Side-chain swaps in a minibinder against NimA

The target is the nitroimidazole reductase NimA from Actinomycetes.

Target sequence: MSASASATAHDLAFNECWDRLRSTPVGRLALQADRLEIFPINYVVDGGTIVFRTALGTKLSAIEQNAEVAFEADGWSSAPDEPVWSVVVHGQAHHLARYQLLETTDLPLFPWRSGAKEHFVRITPVEITGRQFVRVPPQSWPDPLVRTVHTSDD

Starting binder sequence: QYYFFDYENFPLEETRKIIEVLIRKFKKSKSKKFKKAYMEEFLHAVEQSGLIEEFPDIYNYFQYLASQ

The two are predicted to dock like this:
């Protein structure tokens, strides 16, 4: 049998990936600036896309130079036997004009009415994948002595 | 604290696009809270941008609703 962790992991279906993304408010944006960067972002799901706000700065400048981005979110429930999940999106990021922001029905109007002059970015997915795992307690891991024989192969 | 969006020196053509979106969202929304918010932002936008005469019937109707 494969490693026990692989036996307890499942690929999420397309709709399950989006359900998971809707269940949590924070993910990680990966992009190419001067180097590969990862930023936490507070996001919302809008009709099969991801929207987040940003100030002028590194994220917005990088997106305007190269729209290719990746995004990841993960989560778990409080119950110890509930699965842990992760969703990754590869896509294109676009700086939204003001009227485009208003069209996003999943965003609350408070950023509009609060007078914030923040910029908003939409990630349009090219690919979305997700996995979930059933947590395995530490005592279920194999005895380390058995595994030292196999490290000589590598 | 909450503010209306500031349309002073904002491009007029972009303001017209915003106004069209606000009208559509008002018509389609089922939420009284969101309908009120779209209506109030519309009134602010057309008044600040000098566009009342482009939307006179909707303006008068929303002014009536806002006054209640």

All structures and binding effects here are computed predictions, and experiments might show something different.

The first candidate carries R24Y+E41Q, and its predicted binding is weaker than that of the starting design. The swaps remove a positive charge from the binder's first helix and a negative charge from its second. Neither design can be placed reliably on the target, so contacts cannot explain the difference, and the starting design is kept.

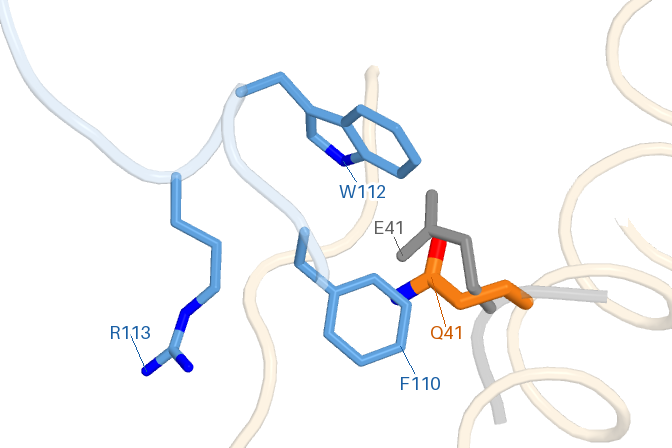
E41Q, with the old side chain in gray, the new one in orange, and target Phe110, Trp112 and Arg113 in blue. In every panel, a dashed line is a polar contact in that particular model; the text follows the consensus of the predictions, so the two can differ.

E14Y+A37P is expected to reduce affinity. Proline lacks the backbone hydrogen that a helix uses for hydrogen bonding, so it may disturb the binder's second helix, though the new tyrosine in the first could also matter. The binding mode remains uncertain, and both swaps are dropped.

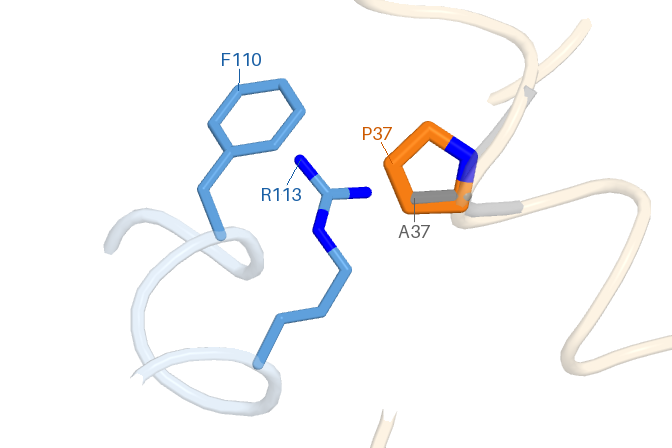
A37P with target Phe110 and Arg113, the old binder overlaid on the new pose.

With F4L+F5W, in the binder's N-terminal loop, the modelled interaction gets much stronger. The binder now takes a well-defined position on the target. Its Leu4 rests against target Leu109, Trp112 and Arg113. Its Trp5 lies against target Arg98 and Leu102, and hydrogen-bonds to Ser114 and the backbone of Trp112. Tryptophan offers a broader ring than phenylalanine and adds an NH donor, while leucine may fit the neighboring surface better than a rigid ring. The swaps came together, so neither can take sole credit. This becomes the best design so far, and both are carried forward.

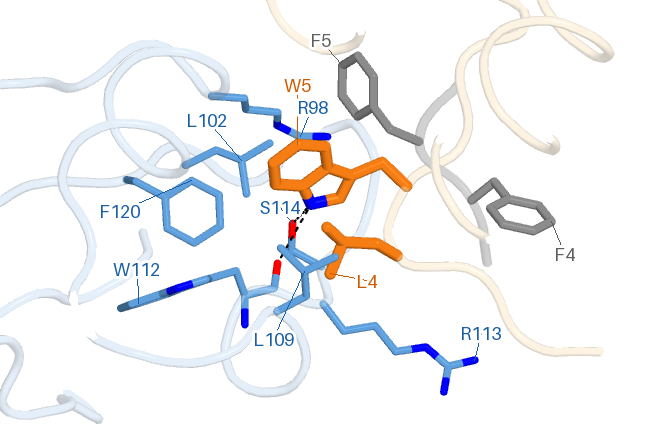
F4L+F5W among target Arg98, Leu102, Leu109, Trp112, Arg113 and Ser114.

Adding F10L+K35R gives what is expected to be a weaker binder. Loop residue 10 touches target Arg98 as either phenylalanine or leucine, and residue 35 in the second helix has no lasting target contact in either form. A flat ring may suit the arginine better than leucine does. Although binder Trp5 gains packing against target Ser114, and binder Ile18 against Arg98, the candidate is set aside.

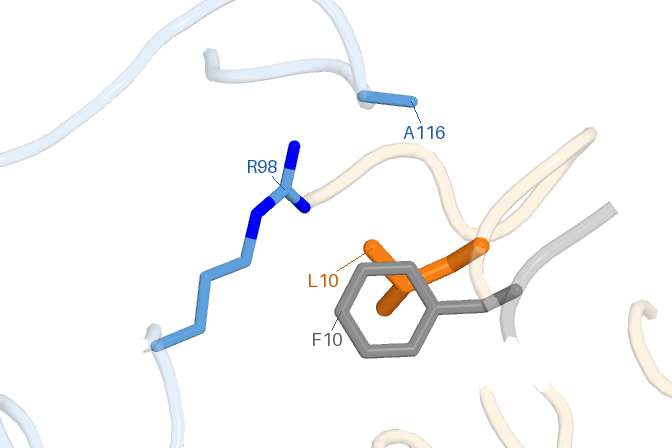
F10L beside target Arg98 and Ala116.

L4Y+I18Y is expected to reduce affinity sharply. In the best design so far, binder Leu4 sits against target Leu109, Trp112 and Arg113, and Ile18 in the first helix meets target Tyr99. With the two tyrosines, the binder has no dependable placement. One or both sites may lack room for a large ring with a polar tip.

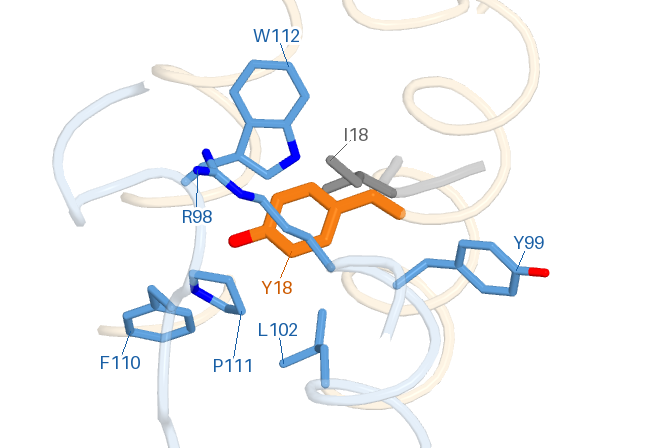
I18Y with target residues including Arg98, Tyr99 and Leu102.

Predicted binding is far weaker for L4F+W5Y. Binder position 4 returns to its original phenylalanine, and position 5 loses the tryptophan that hydrogen-bonded to target Trp112 and Ser114. Tyrosine can also donate a hydrogen bond, but from a different place on a smaller ring system. The complex is no longer well defined, which suggests that aromatic character alone is not enough in this loop.

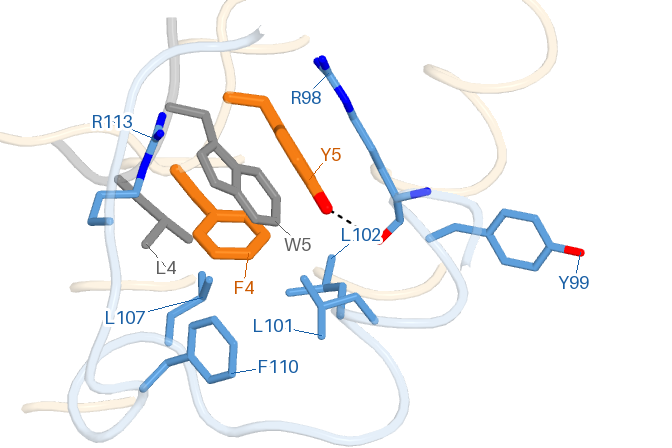
L4F+W5Y with target residues including Arg98, Leu102, Phe110 and Arg113.

For Y3L+K25N, the modelled interaction gets much weaker, and the binder's position becomes uncertain. Binder Tyr3 had used its backbone to hydrogen-bond to target Arg113, something leucine could in principle also do. Lys25, in the first helix, had reached the backbone of target Leu102 and Thr105 while lying against Glu103. Asparagine is shorter and uncharged, so losing that reach is a plausible cause.

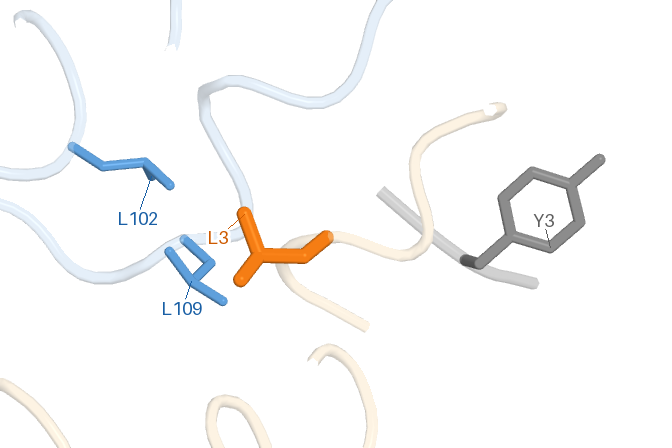
Y3L with target Leu102 and Leu109, the candidate overlaid on the earlier design's pose.

The candidate with L4I+E41A is expected to be a much weaker binder, and it finds no clear seat on the target. Isoleucine matches leucine in size but branches closer to the backbone, which may spoil the fit against target Leu109, Trp112 and Arg113. Binder Glu41 only grazed target Leu109, although its loss could contribute too.

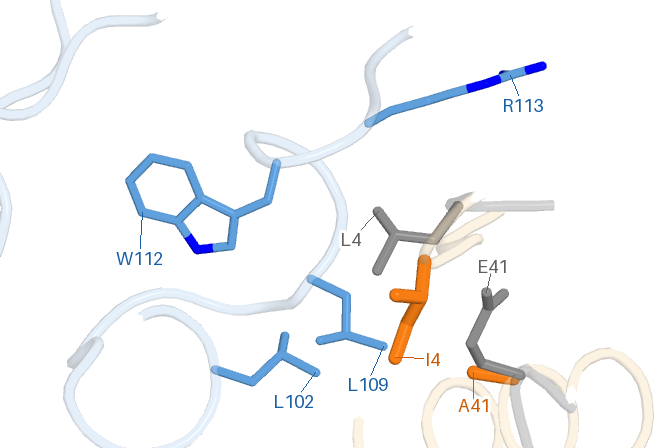
L4I+E41A superposed on the earlier design's pose, with target Leu102, Leu109, Trp112 and Arg113.

K36E+A37D+Q63K makes predicted binding far weaker. Binder Lys36 in the second helix and Gln63 in the third had no persistent contact with the target, and Ala37 just brushed target Leu109, yet the candidate cannot be placed with confidence. The old contacts explain little. A carboxylate may be unwelcome near that leucine, or adjacent acidic residues may unsettle the helix.

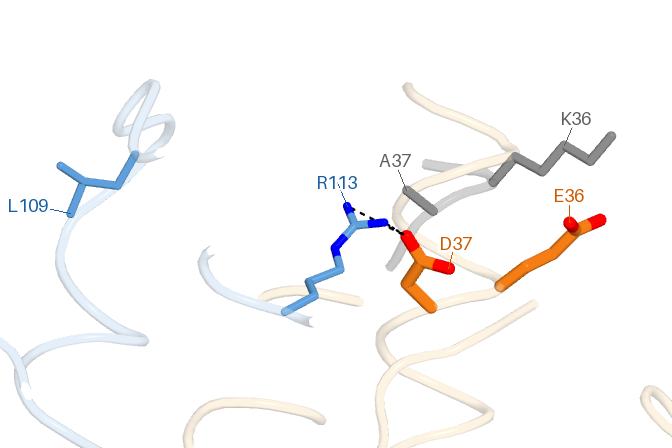
K36E+A37D with target Leu109 and Arg113.

With L4F+I18K, affinity is expected to fall steeply, and no reliable binding mode remains. The binder again presents a ring where Leu4 fitted against target Leu109, Trp112 and Arg113, and a charged lysine replaces the hydrophobic Ile18 next to target Tyr99. Either could be responsible. Binder Trp5 is still present, so it does not secure the modelled complex by itself.

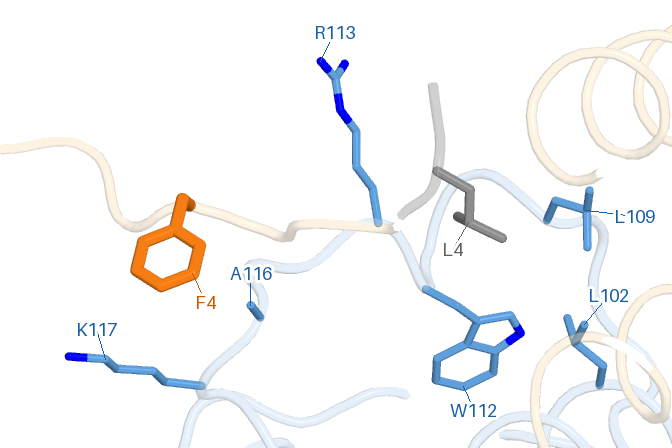
L4F overlaid on the earlier design's pose, with target residues including Leu109, Trp112 and Arg113.

Y3F+K25Q is expected to reduce affinity greatly. The binder loses only a hydroxyl at position 3, while glutamine at 25 stays polar but gives up the positive charge. Even so, the arrangement of the complex becomes unclear. Both candidates that replace Lys25 fare badly, consistent with its ammonium group suiting the backbone carbonyls of target Leu102 and Thr105, but both also alter binder Tyr3.

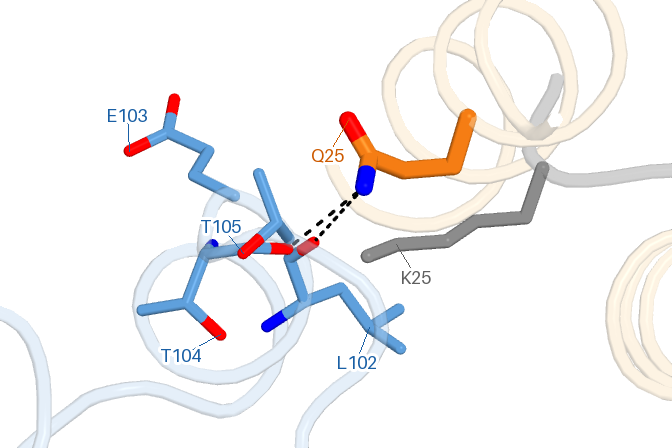
K25Q with target Leu102, Glu103, Thr104 and Thr105.

The modelled interaction gets far weaker with E14P+V21S+A37N, leaving no trustworthy placement. In the binder's first helix, Glu14 had leaned on target Tyr99, and Val21 on target Leu102 and Glu103. Proline may distort that helix, and serine removes much of valine's nonpolar surface. Asparagine at binder position 37 also brings a polar group toward target Leu109. These effects cannot be separated.

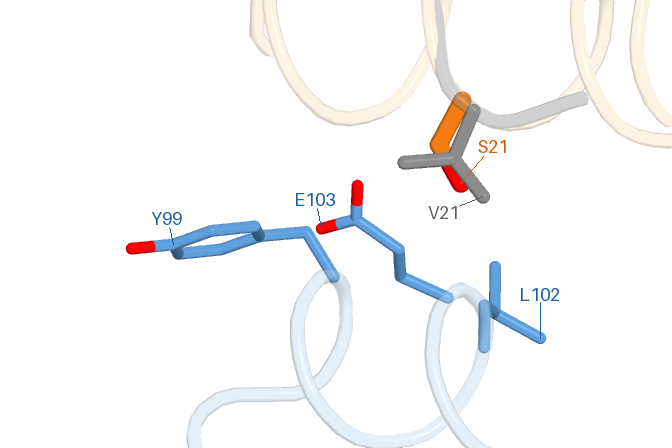
V21S superposed on the earlier design's pose, with target Tyr99, Leu102 and Glu103.

L4I+L22V+E41D is expected to give a much weaker binder. Each swap stays within its chemical class, but the defined binding mode disappears. Isoleucine reshapes the side chain facing target Leu109, Trp112 and Arg113, valine shortens the first-helix residue that reached target Leu102, and aspartate shortens one that skimmed Leu109. Length and branching appear to matter here as well as hydrophobicity.

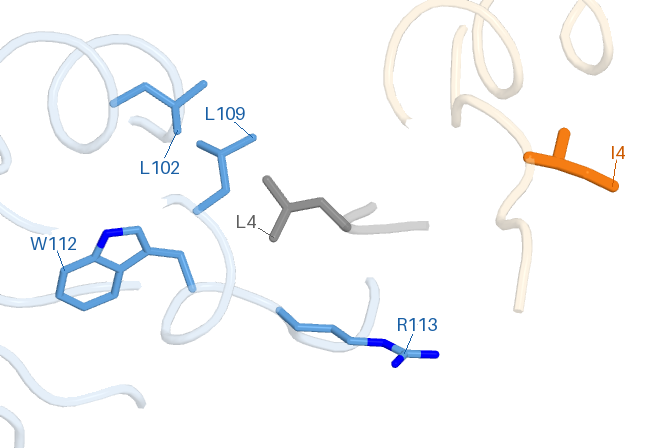
L4I overlaid on the earlier design's pose, with target Leu102, Leu109, Trp112 and Arg113.

For A37V+E41N, predicted binding is much weaker, and where the binder sits is uncertain. Binder Ala37 and Glu41 lie one turn apart and made only marginal contact with target Leu109, so lost packing hardly accounts for the result. Valine and asparagine both favor helices less than the residues they replace, which may destabilize the second helix.

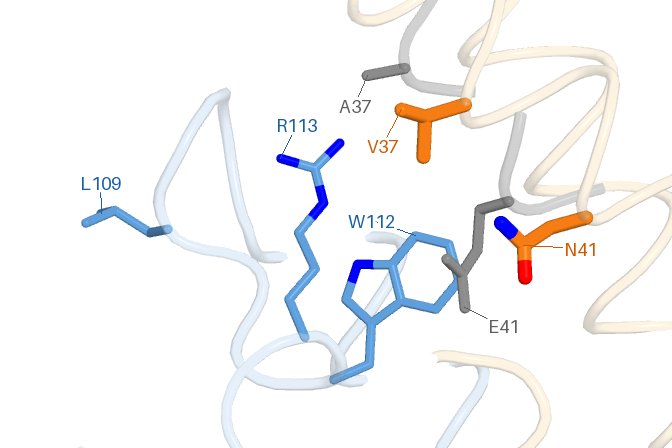
A37V+E41N with target Leu109, Trp112 and Arg113.

P11E+K33E is expected to enhance affinity. Neither binder position, 11 in the loop or 33 in the second helix, holds a contact with the target before or after. Elsewhere, binder Trp5 gains packing against target Ser114, and binder Ile18 against target Arg98, but the same gains accompanied F10L+K35R, so they do not explain the outcome. A more flexible loop or a more negative charge may help at a site bearing arginines. Both swaps join the best design so far.

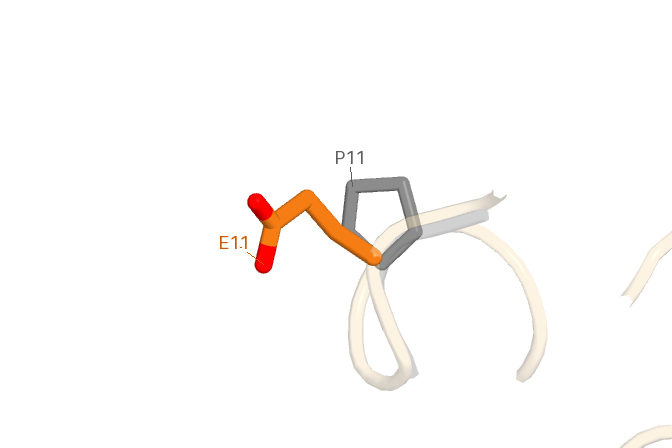
P11E, with no target residue near enough to be drawn.

With Y3H+N9A+K35R, predicted binding is stronger. Binder His3 keeps the backbone hydrogen bond to target Arg113, showing that this bond does not require tyrosine. Ala9 lightly touches target Ala116, where the binder's Asn9 had no stable contact, and Arg35 still does not engage the target. The small change in contacts singles out no swap, and all three are carried forward.

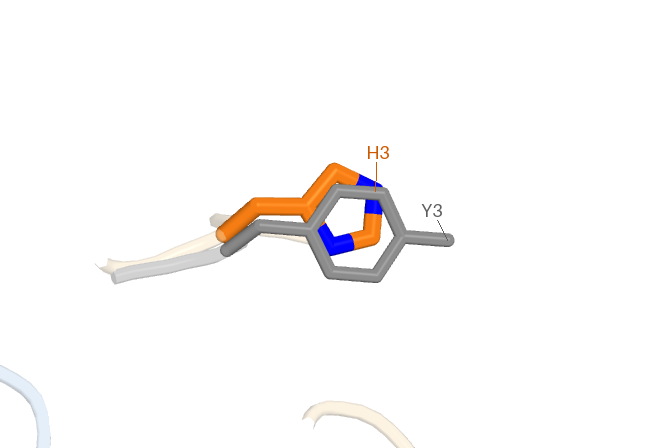
Y3H, with no target residue within drawing distance.

W5D+A9W+R24K is expected to reduce affinity by a large margin. Binder Asp5 only skims target Trp112 and Arg113, giving up tryptophan's packing and hydrogen bonds. Binder Lys24 does not keep the salt bridge that Arg24 made with target Glu103, despite having the same charge, and Trp9 finds no steady partner. The binder shifts, bringing its Tyr7 and Phe10 onto target Trp112, while its His3 loses the bond to target Arg113 and its Leu4 leaves Leu109 and Arg113. The new contacts apparently do not make up for the old, and the swaps are discarded.

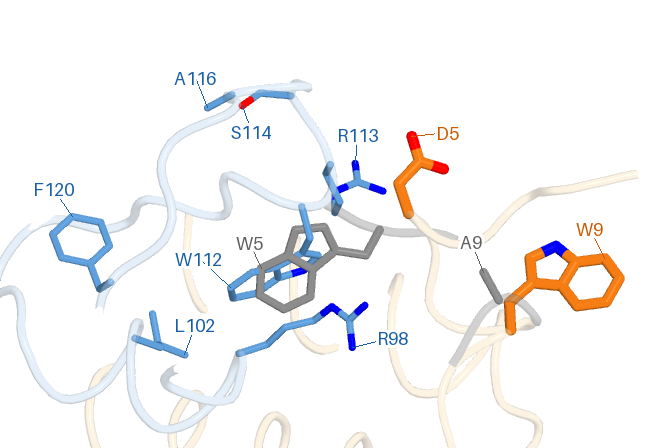
W5D+A9W with target residues including Arg98, Leu102, Trp112, Arg113, Ser114 and Ala116.

The modelled interaction gets weaker with F10M+E14D+F34Y. Binder Met10 still meets target Arg98 but loses the contact that Phe10 had with Ala116. The shorter Asp14 gives up a faint contact with Arg98, while Tyr34 rests on target Pro108 as phenylalanine did. Along the binder's first helix, Val21 leaves target Tyr99, Leu22 trades target Leu102 for Leu109, and Lys25 gains packing against target Glu103. As with F10L, a ring may be preferable at position 10, though neither swap was tried alone. The candidate is not kept.

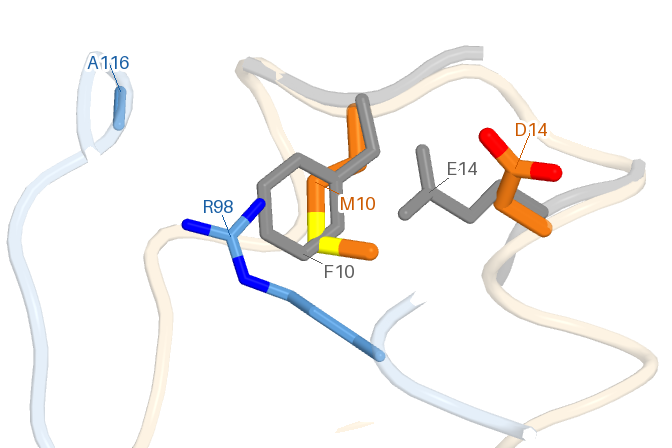
F10M+E14D with target Arg98 and Ala116.

The best design overall carries Y3H+F4L+F5W+N9A+P11E+K33E+K35R. It has a confidently modelled interface and is expected to be a far stronger binder than the starting design.

Final binder sequence: QYHLWDYEAFELEETRKIIEVLIRKFKKSKSKEFRKAYMEEFLHAVEQSGLIEEFPDIYNYFQYLASQ

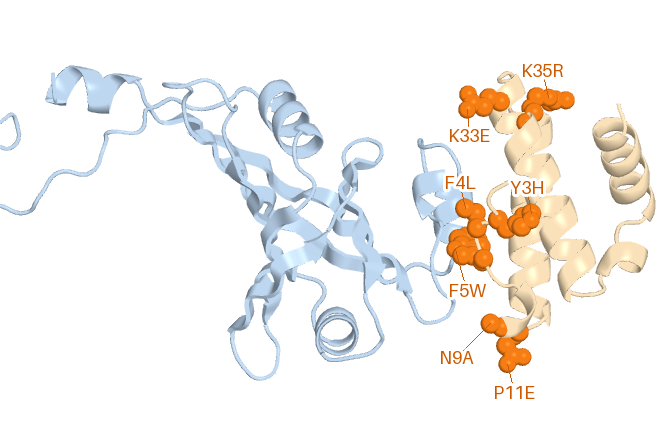
The final complex, with the target in pale blue, the binder in pale orange, and side chains that differ from the start as orange spheres.

Against this target, the predictions favor a binder loop with leucine at position 4 and tryptophan at 5. In the final design, Leu4 fits against target Leu109 and Arg113 and forms a backbone-to-backbone hydrogen bond with Ser114. Trp5 covers target Arg98, Leu102 and Ser114 and hydrogen-bonds to Trp112 and Ser114. They are supported by the backbone of binder His3, bonded to target Arg113, and by the ring of binder Phe10 against target Arg98 and Ala116.

On the first helix, the favored pattern is aliphatic Ile18, Val21 and Leu22 over target Arg98, Tyr99, Leu102 and Glu103, bordered by long basic side chains. Binder Lys17 lies against target Tyr99, Arg24 pairs with target Glu103, and Lys25 reaches the target backbone. On the second helix, aromatic Phe34 and Tyr38 cover target Pro108 and Leu109. Glutamates at binder positions 11 and 33 are favored as a pair, without direct contact.

The predictions argue against aromatic or beta-branched residues at binder position 4, replacing Trp5 or Phe10, shortening the first helix's hydrophobic residues or making them polar, neutralizing Lys25, and changing Ala37 or Glu41. Each of these preferences is inferred from candidates that carried several swaps at once.